# Designing a minibinder against an AP2 domain-containing protein

The binder covers a stretch of beta strands and adjoining loops, rich in aromatic and basic side chains, on an AP2 domain-containing protein from *Mammaliicoccus sciuri*. All structures and binding effects here are computed, not measured.

Target sequence: MKEITLQDGEIIKIDAEDYSKVSPYNWYKCYHRNNRRIRTTIDGKAINLQTFLMKGSTQIIKNNDFRKSNLKIADHNAFRRPSGNSISRYKGVSLDRRANKWVAAINVSGKRHHLGRFTNEDDAGRAYNDAVINLKDGEGFINTIGEDNRAYREHYEITNKKRRRAQEVMA

Starting binder, 76 residues: GLDEAVEFFAERMPDPEDREEFLRNMENNRAYFEQLIAEGNDPIRIVLSNVGGEIDVPEEYLELYLSLFDDDDYDQ

The binder's helix 2 lies along target residues Tyr28 to Arg33, while its acidic tail reaches the area around the target's Arg37, Asn48 and Thr51. Each step makes one or more swaps in the current lead, initially this starting binder.

## Helix 2 and the loop after helix 3

Step 1. Given asparagine in place of Asp56, the model would expect essentially unaltered binding. Neither residue has a steady target contact from this loop. The binder's tail loses links to target Asn48 and Lys62 at little apparent cost. The swap is not kept.

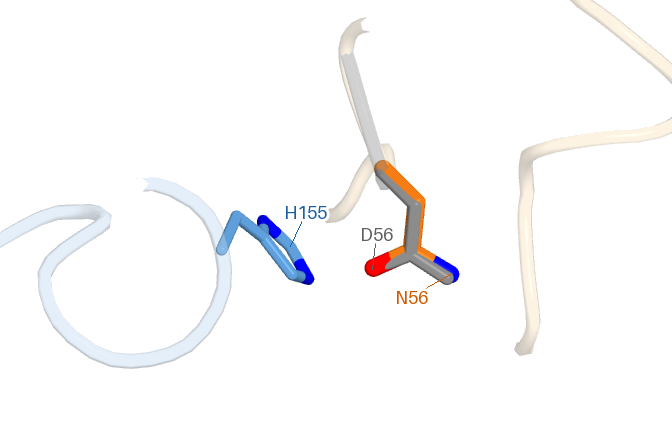
Asparagine in place of Asp56 near target His155, with the old side chain gray, the new one orange and target residues blue. The close-ups each come from a single predicted structure, whose polar contacts are dashed; the text counts only contacts that most of the models share.

Step 2. Arginine in place of Glu21 appears severely detrimental to predicted binding and is dropped. The glutamate rests against target Tyr31 and His32 and hydrogen-bonds to the backbone of Arg33; the variant cannot be placed reliably. A carboxylate accepts hydrogen bonds from backbone amides, a job arginine is unlikely to take over.

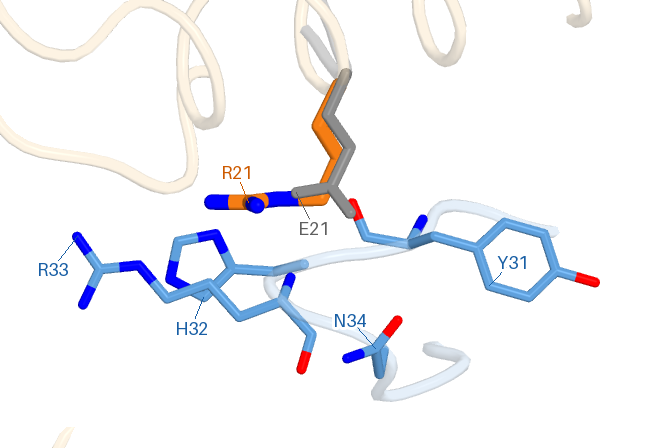
Arginine in place of Glu21, overlaid on the earlier pose beside target Tyr31 to Asn34.

Step 3. Should tryptophan in place of Asn29 be adopted, the target is predicted to be held far more weakly. Asn29 touches target Tyr28 and hydrogen-bonds to the backbone of Lys29. Tryptophan yields no dependable pose, perhaps because its bulky ring cannot fit where the small amide does. Asn29 stays.

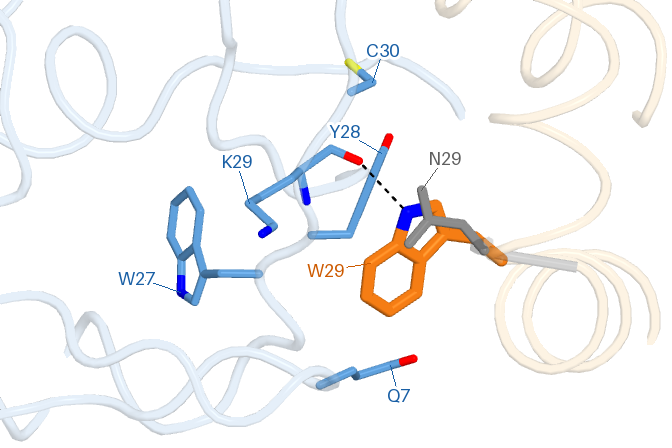
Tryptophan in place of Asn29, with target Gln7 and Trp27 to Cys30.

Step 4. In comparison to the current lead, the binder carrying tyrosine in place of Phe33 shows a loss of predicted affinity. Both rings lie against target Tyr28, so the contacts don't explain it. Possibly the hydroxyl is partly buried without a partner. Phe33 stays.

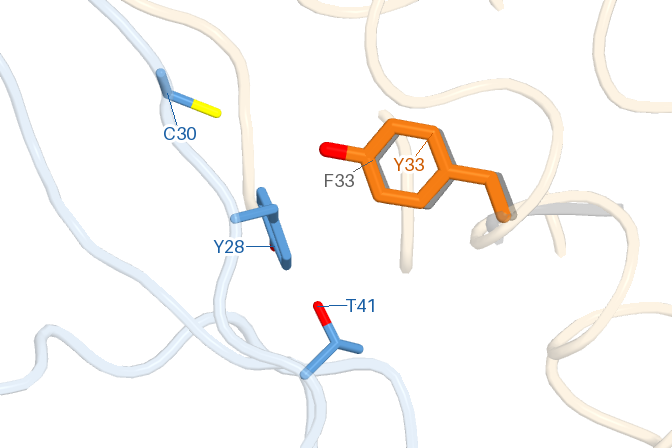
Tyrosine in place of Phe33, with target Tyr28, Cys30 and Thr41.

## Helix 2, helix 4 and the tail

Step 5. With leucine in place of Asp18, valine in place of Ile37, arginine in place of Leu62 and leucine in place of Tyr74, the modelled association seems to improve.

Position 18 trades a salt bridge with target Arg33 for packing against it. Position 37 has no steady contact either way. In helix 4, position 62 leaves target His155 and hydrogen-bonds to Asn85, despite the like charge of nearby Arg153. In the tail, position 74 leaves target His76 and only grazes Asn77. The pose shifts too, so no single swap can take the credit. All four enter the current lead.

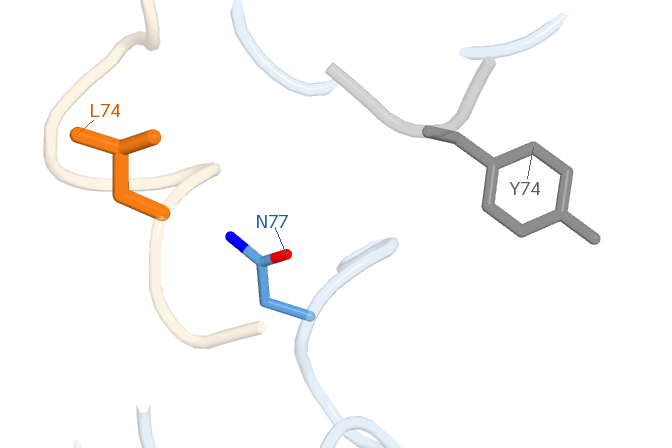
Leucine in place of Tyr74, near target Asn77.

Step 6. For the variant with leucine in place of Asp72, predicted binding strength persists. This tail position loses its backbone hydrogen bond to target Asn77, but in the shifted pose the binder's Asp71 forms a salt bridge with target Lys45, which may compensate. Asp72 stays.

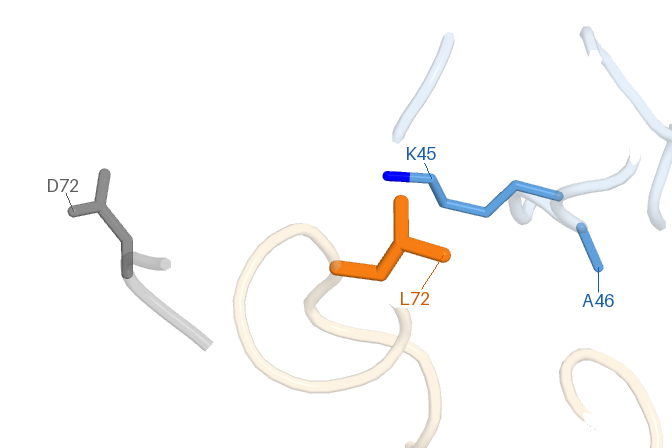
Leucine in place of Asp72, with target Lys45 and Ala46.

Step 7. Given arginine in place of Phe69, the model would expect improved binding. Both residues merely brush target Lys45, so direct contacts don't account for the gain. The binder's Asp72 does gain a hydrogen bond to target Thr51, suggesting that arginine helps position the tail. This becomes the current lead.

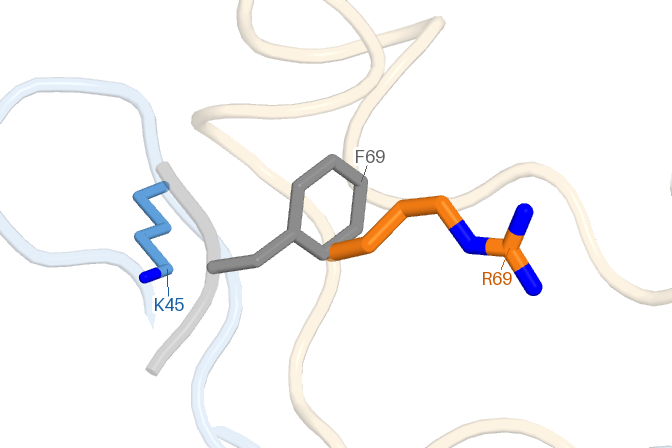
Arginine in place of Phe69, near target Lys45.

Step 8. Glutamate in place of Ser67 appears inconsequential for predicted binding. This helix 4 position goes from grazing target Lys45 to hydrogen-bonding with it through the binder's backbone. The pose shifts and binder Asp72 loses its bond to Thr51, perhaps cancelling any benefit. Ser67 stays.

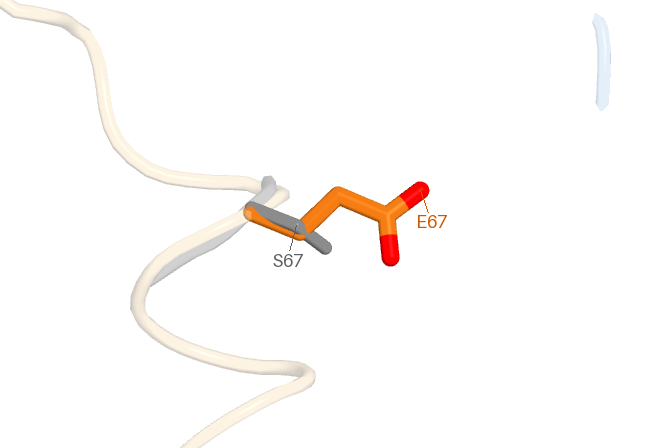
Glutamate in place of Ser67, with no target residue close enough to draw.

## The strand-facing surface and its flanks

Step 9. Should valine in place of Asn25 and glutamate in place of Phe33 be adopted, the target is expected to be held far more weakly. Asn25 sits against target Cys30 and Tyr31 and hydrogen-bonds to the latter's backbone, which valine's side chain cannot do. Glutamate puts a charge where a ring meets target Tyr28. Either could explain why no credible pose emerges, and both are dropped.

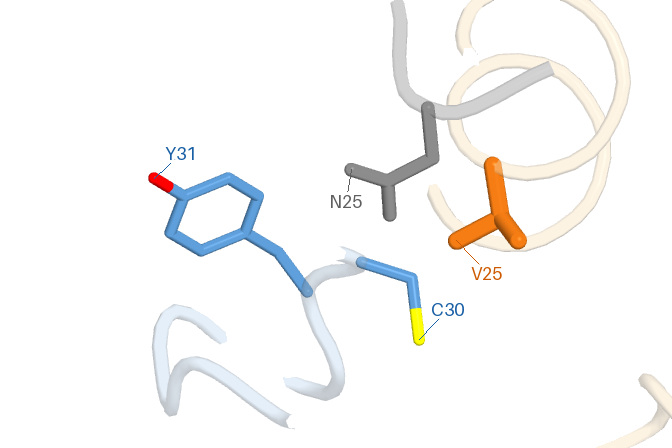
Valine in place of Asn25, with target Cys30 and Tyr31.

Step 10. Compared with the current lead, the binder carrying glutamate in place of Phe8 shows no real change in predicted affinity. Neither side chain engages the target steadily from helix 1. Binder Asp56 loses a hydrogen bond to target Thr159, apparently a dispensable one. Phe8 stays.

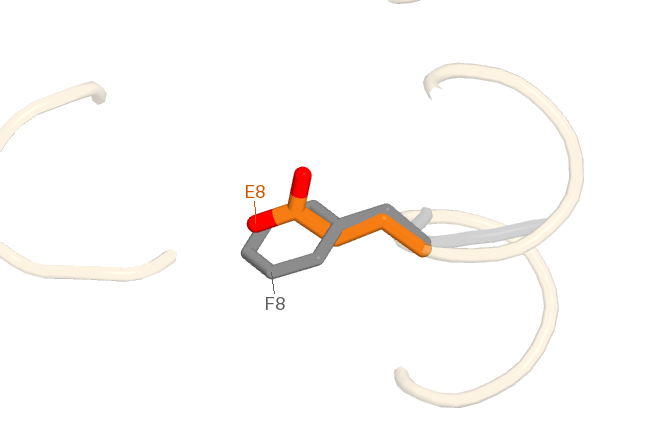
Glutamate in place of Phe8, with no target residue in range.

Step 11. With aspartate in place of Ser67, the modelled association seems to hold. Like glutamate, it hydrogen-bonds to target Lys45 through its backbone and forms no salt bridge, which may be why the extra charge buys nothing. The swap is not kept.

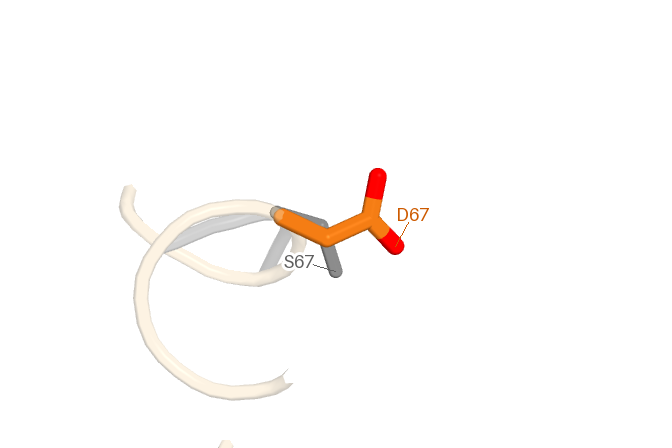
Aspartate in place of Ser67, with no target residue near enough to show.

Step 12. For the variant with tyrosine in place of Glu21, methionine in place of Asn25, tyrosine in place of Asp56 and tyrosine in place of Leu66, predicted binding strength shrinks sharply, leaving no reliable pose. Leu66 has no steady contact to lose, and Asp56's bond to target Thr159 seems expendable. Suspicion falls on removing Glu21 and Asn25, which grip the target backbone at Tyr31, Arg33 and Asn34, though no swap is isolated. None is kept.

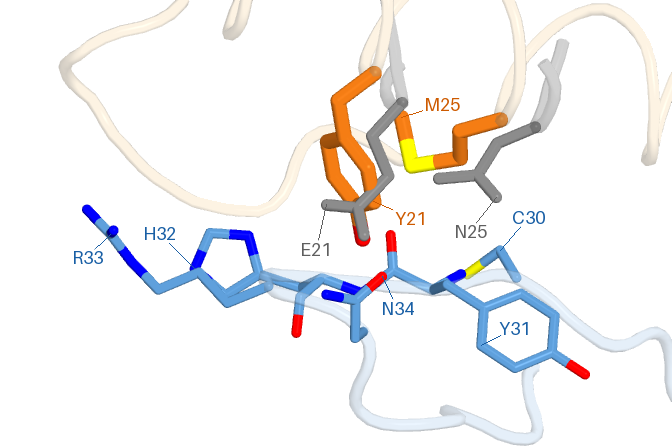
Tyrosine in place of Glu21 and methionine in place of Asn25, overlaid on the earlier pose beside target Cys30 to Asn34.

## The tail, helix 3 and neighbouring contacts

Step 13. Given asparagine in place of Asp56 and glutamate in place of Asp75, the model would expect improved binding. Position 56 gives up target Thr159 and skims His32, while position 75 loses its hydrogen bond and packing with target His76.

The gain probably comes from the shifted pose. Binder Asn50 now nestles against target Tyr28, Gly52's backbone bonds to target Arg37, and Asp70 bonds to the backbone of target Asn48, although helix 3 loses contacts with target Asp43 to Lys45. Asn56 alone was neutral in step 1, but in a different background, so credit remains uncertain. Both swaps join the current lead.

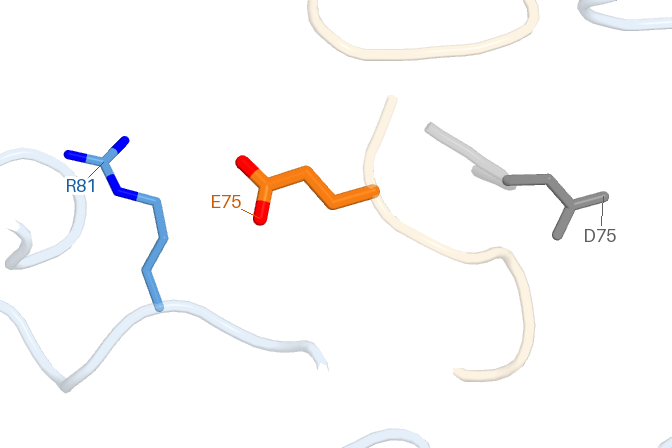
Glutamate in place of Asp75, near target Arg81.

Step 14. Aspartate in place of Glu21, histidine in place of Asn25, lysine in place of Asn50 and glutamine in place of Arg69 together appear highly detrimental to predicted binding. No trustworthy pose results. Aspartate may be too short to reach the target backbone, histidine may crowd target Cys30, and lysine replaces an amide fitted against target Tyr28 and Cys30. Removing Arg69's like-charge approach to target Arg80 does not rescue the set, which is dropped.

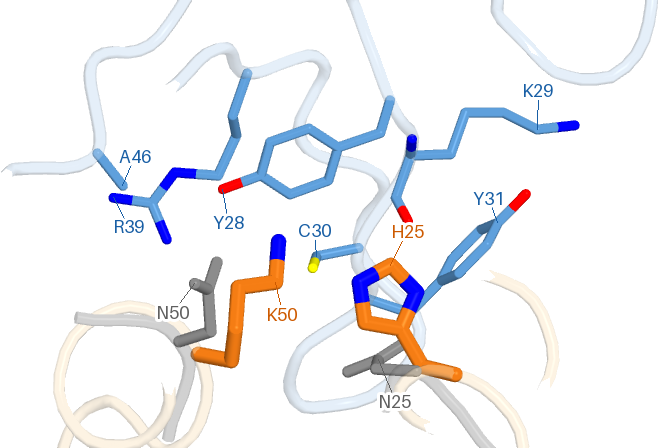
Lysine in place of Asn50 and histidine in place of Asn25, overlaid on the earlier pose with target Tyr28 to Tyr31, Arg39 and Ala46.

Step 15. Should glutamine in place of Leu18, phenylalanine in place of Arg69, serine in place of Asp73 and glutamine in place of Glu75 be adopted, the target is predicted to be held much more weakly.

Position 18 keeps target Arg33 but loses His32, Phe69 makes no steady contact, and Gln75 only brushes target Asn77 and Arg80. Ser73 forfeits salt bridges to target Arg37 and Arg39 and a hydrogen bond to Asn48. As the pose shifts, binder Asp70 also lets go of Asn48. Losing Asp73 is a plausible cause, but undoing step 7 may contribute. None is kept.

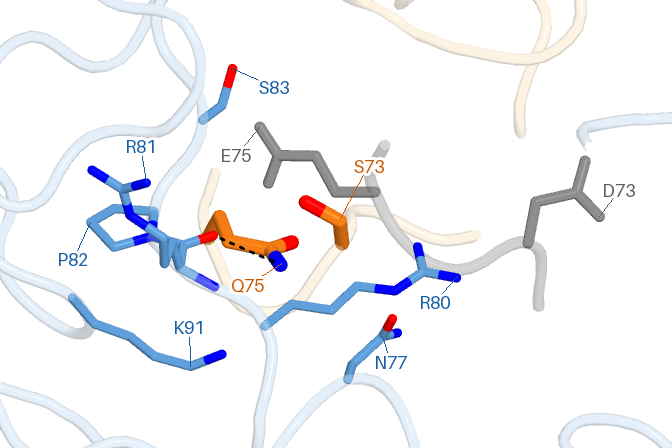
Glutamine in place of Glu75 and serine in place of Asp73, with target Asn77, Arg80 to Ser83 and Lys91.

## What the target wants

The best design overall combines steps 5, 7 and 13, and is predicted to bind far better than the start, with a confidently modelled interface.

Final binder: GLDEAVEFFAERMPDPELREEFLRNMENNRAYFEQLVAEGNDPIRIVLSNVGGEINVPEEYRELYLSLRDDDDLEQ

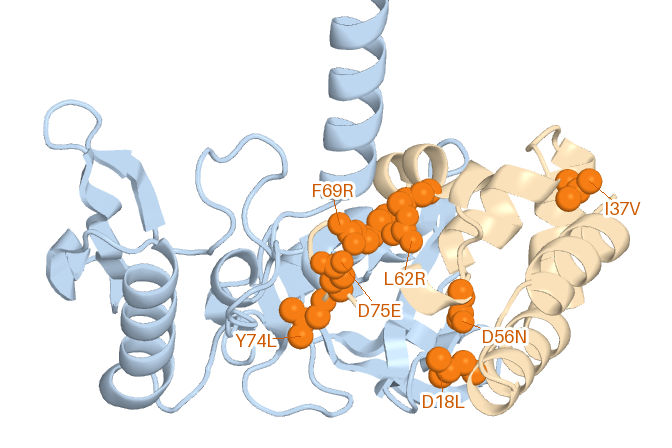
The final complex, with the target pale blue, the binder pale orange and changed side chains as orange spheres.

The predictions favor a helix 2 that hydrogen-bonds to the target backbone from Lys29 to Asn34 through Glu21, Asn25 and Asn29. Around target Tyr28, they favor Phe33's plain ring, joined by binder Tyr32 and the small amide of Asn50.

In the tail, they favor arginine over phenylalanine at 69, followed by acidic residues: Asp70 for target Asn48 and Thr51, and Asp73 for target Arg37 and Arg39. Acidic swaps at binder positions 8 and 67 bring no predicted gain, so charge probably needs a well-placed partner.

The modelled results argue against a positive charge at 21, a bulky ring at 29 and a hydroxyl at 33. Replacing Asn25, Asn50 or Asp73 also looks risky, though each was changed only alongside other swaps.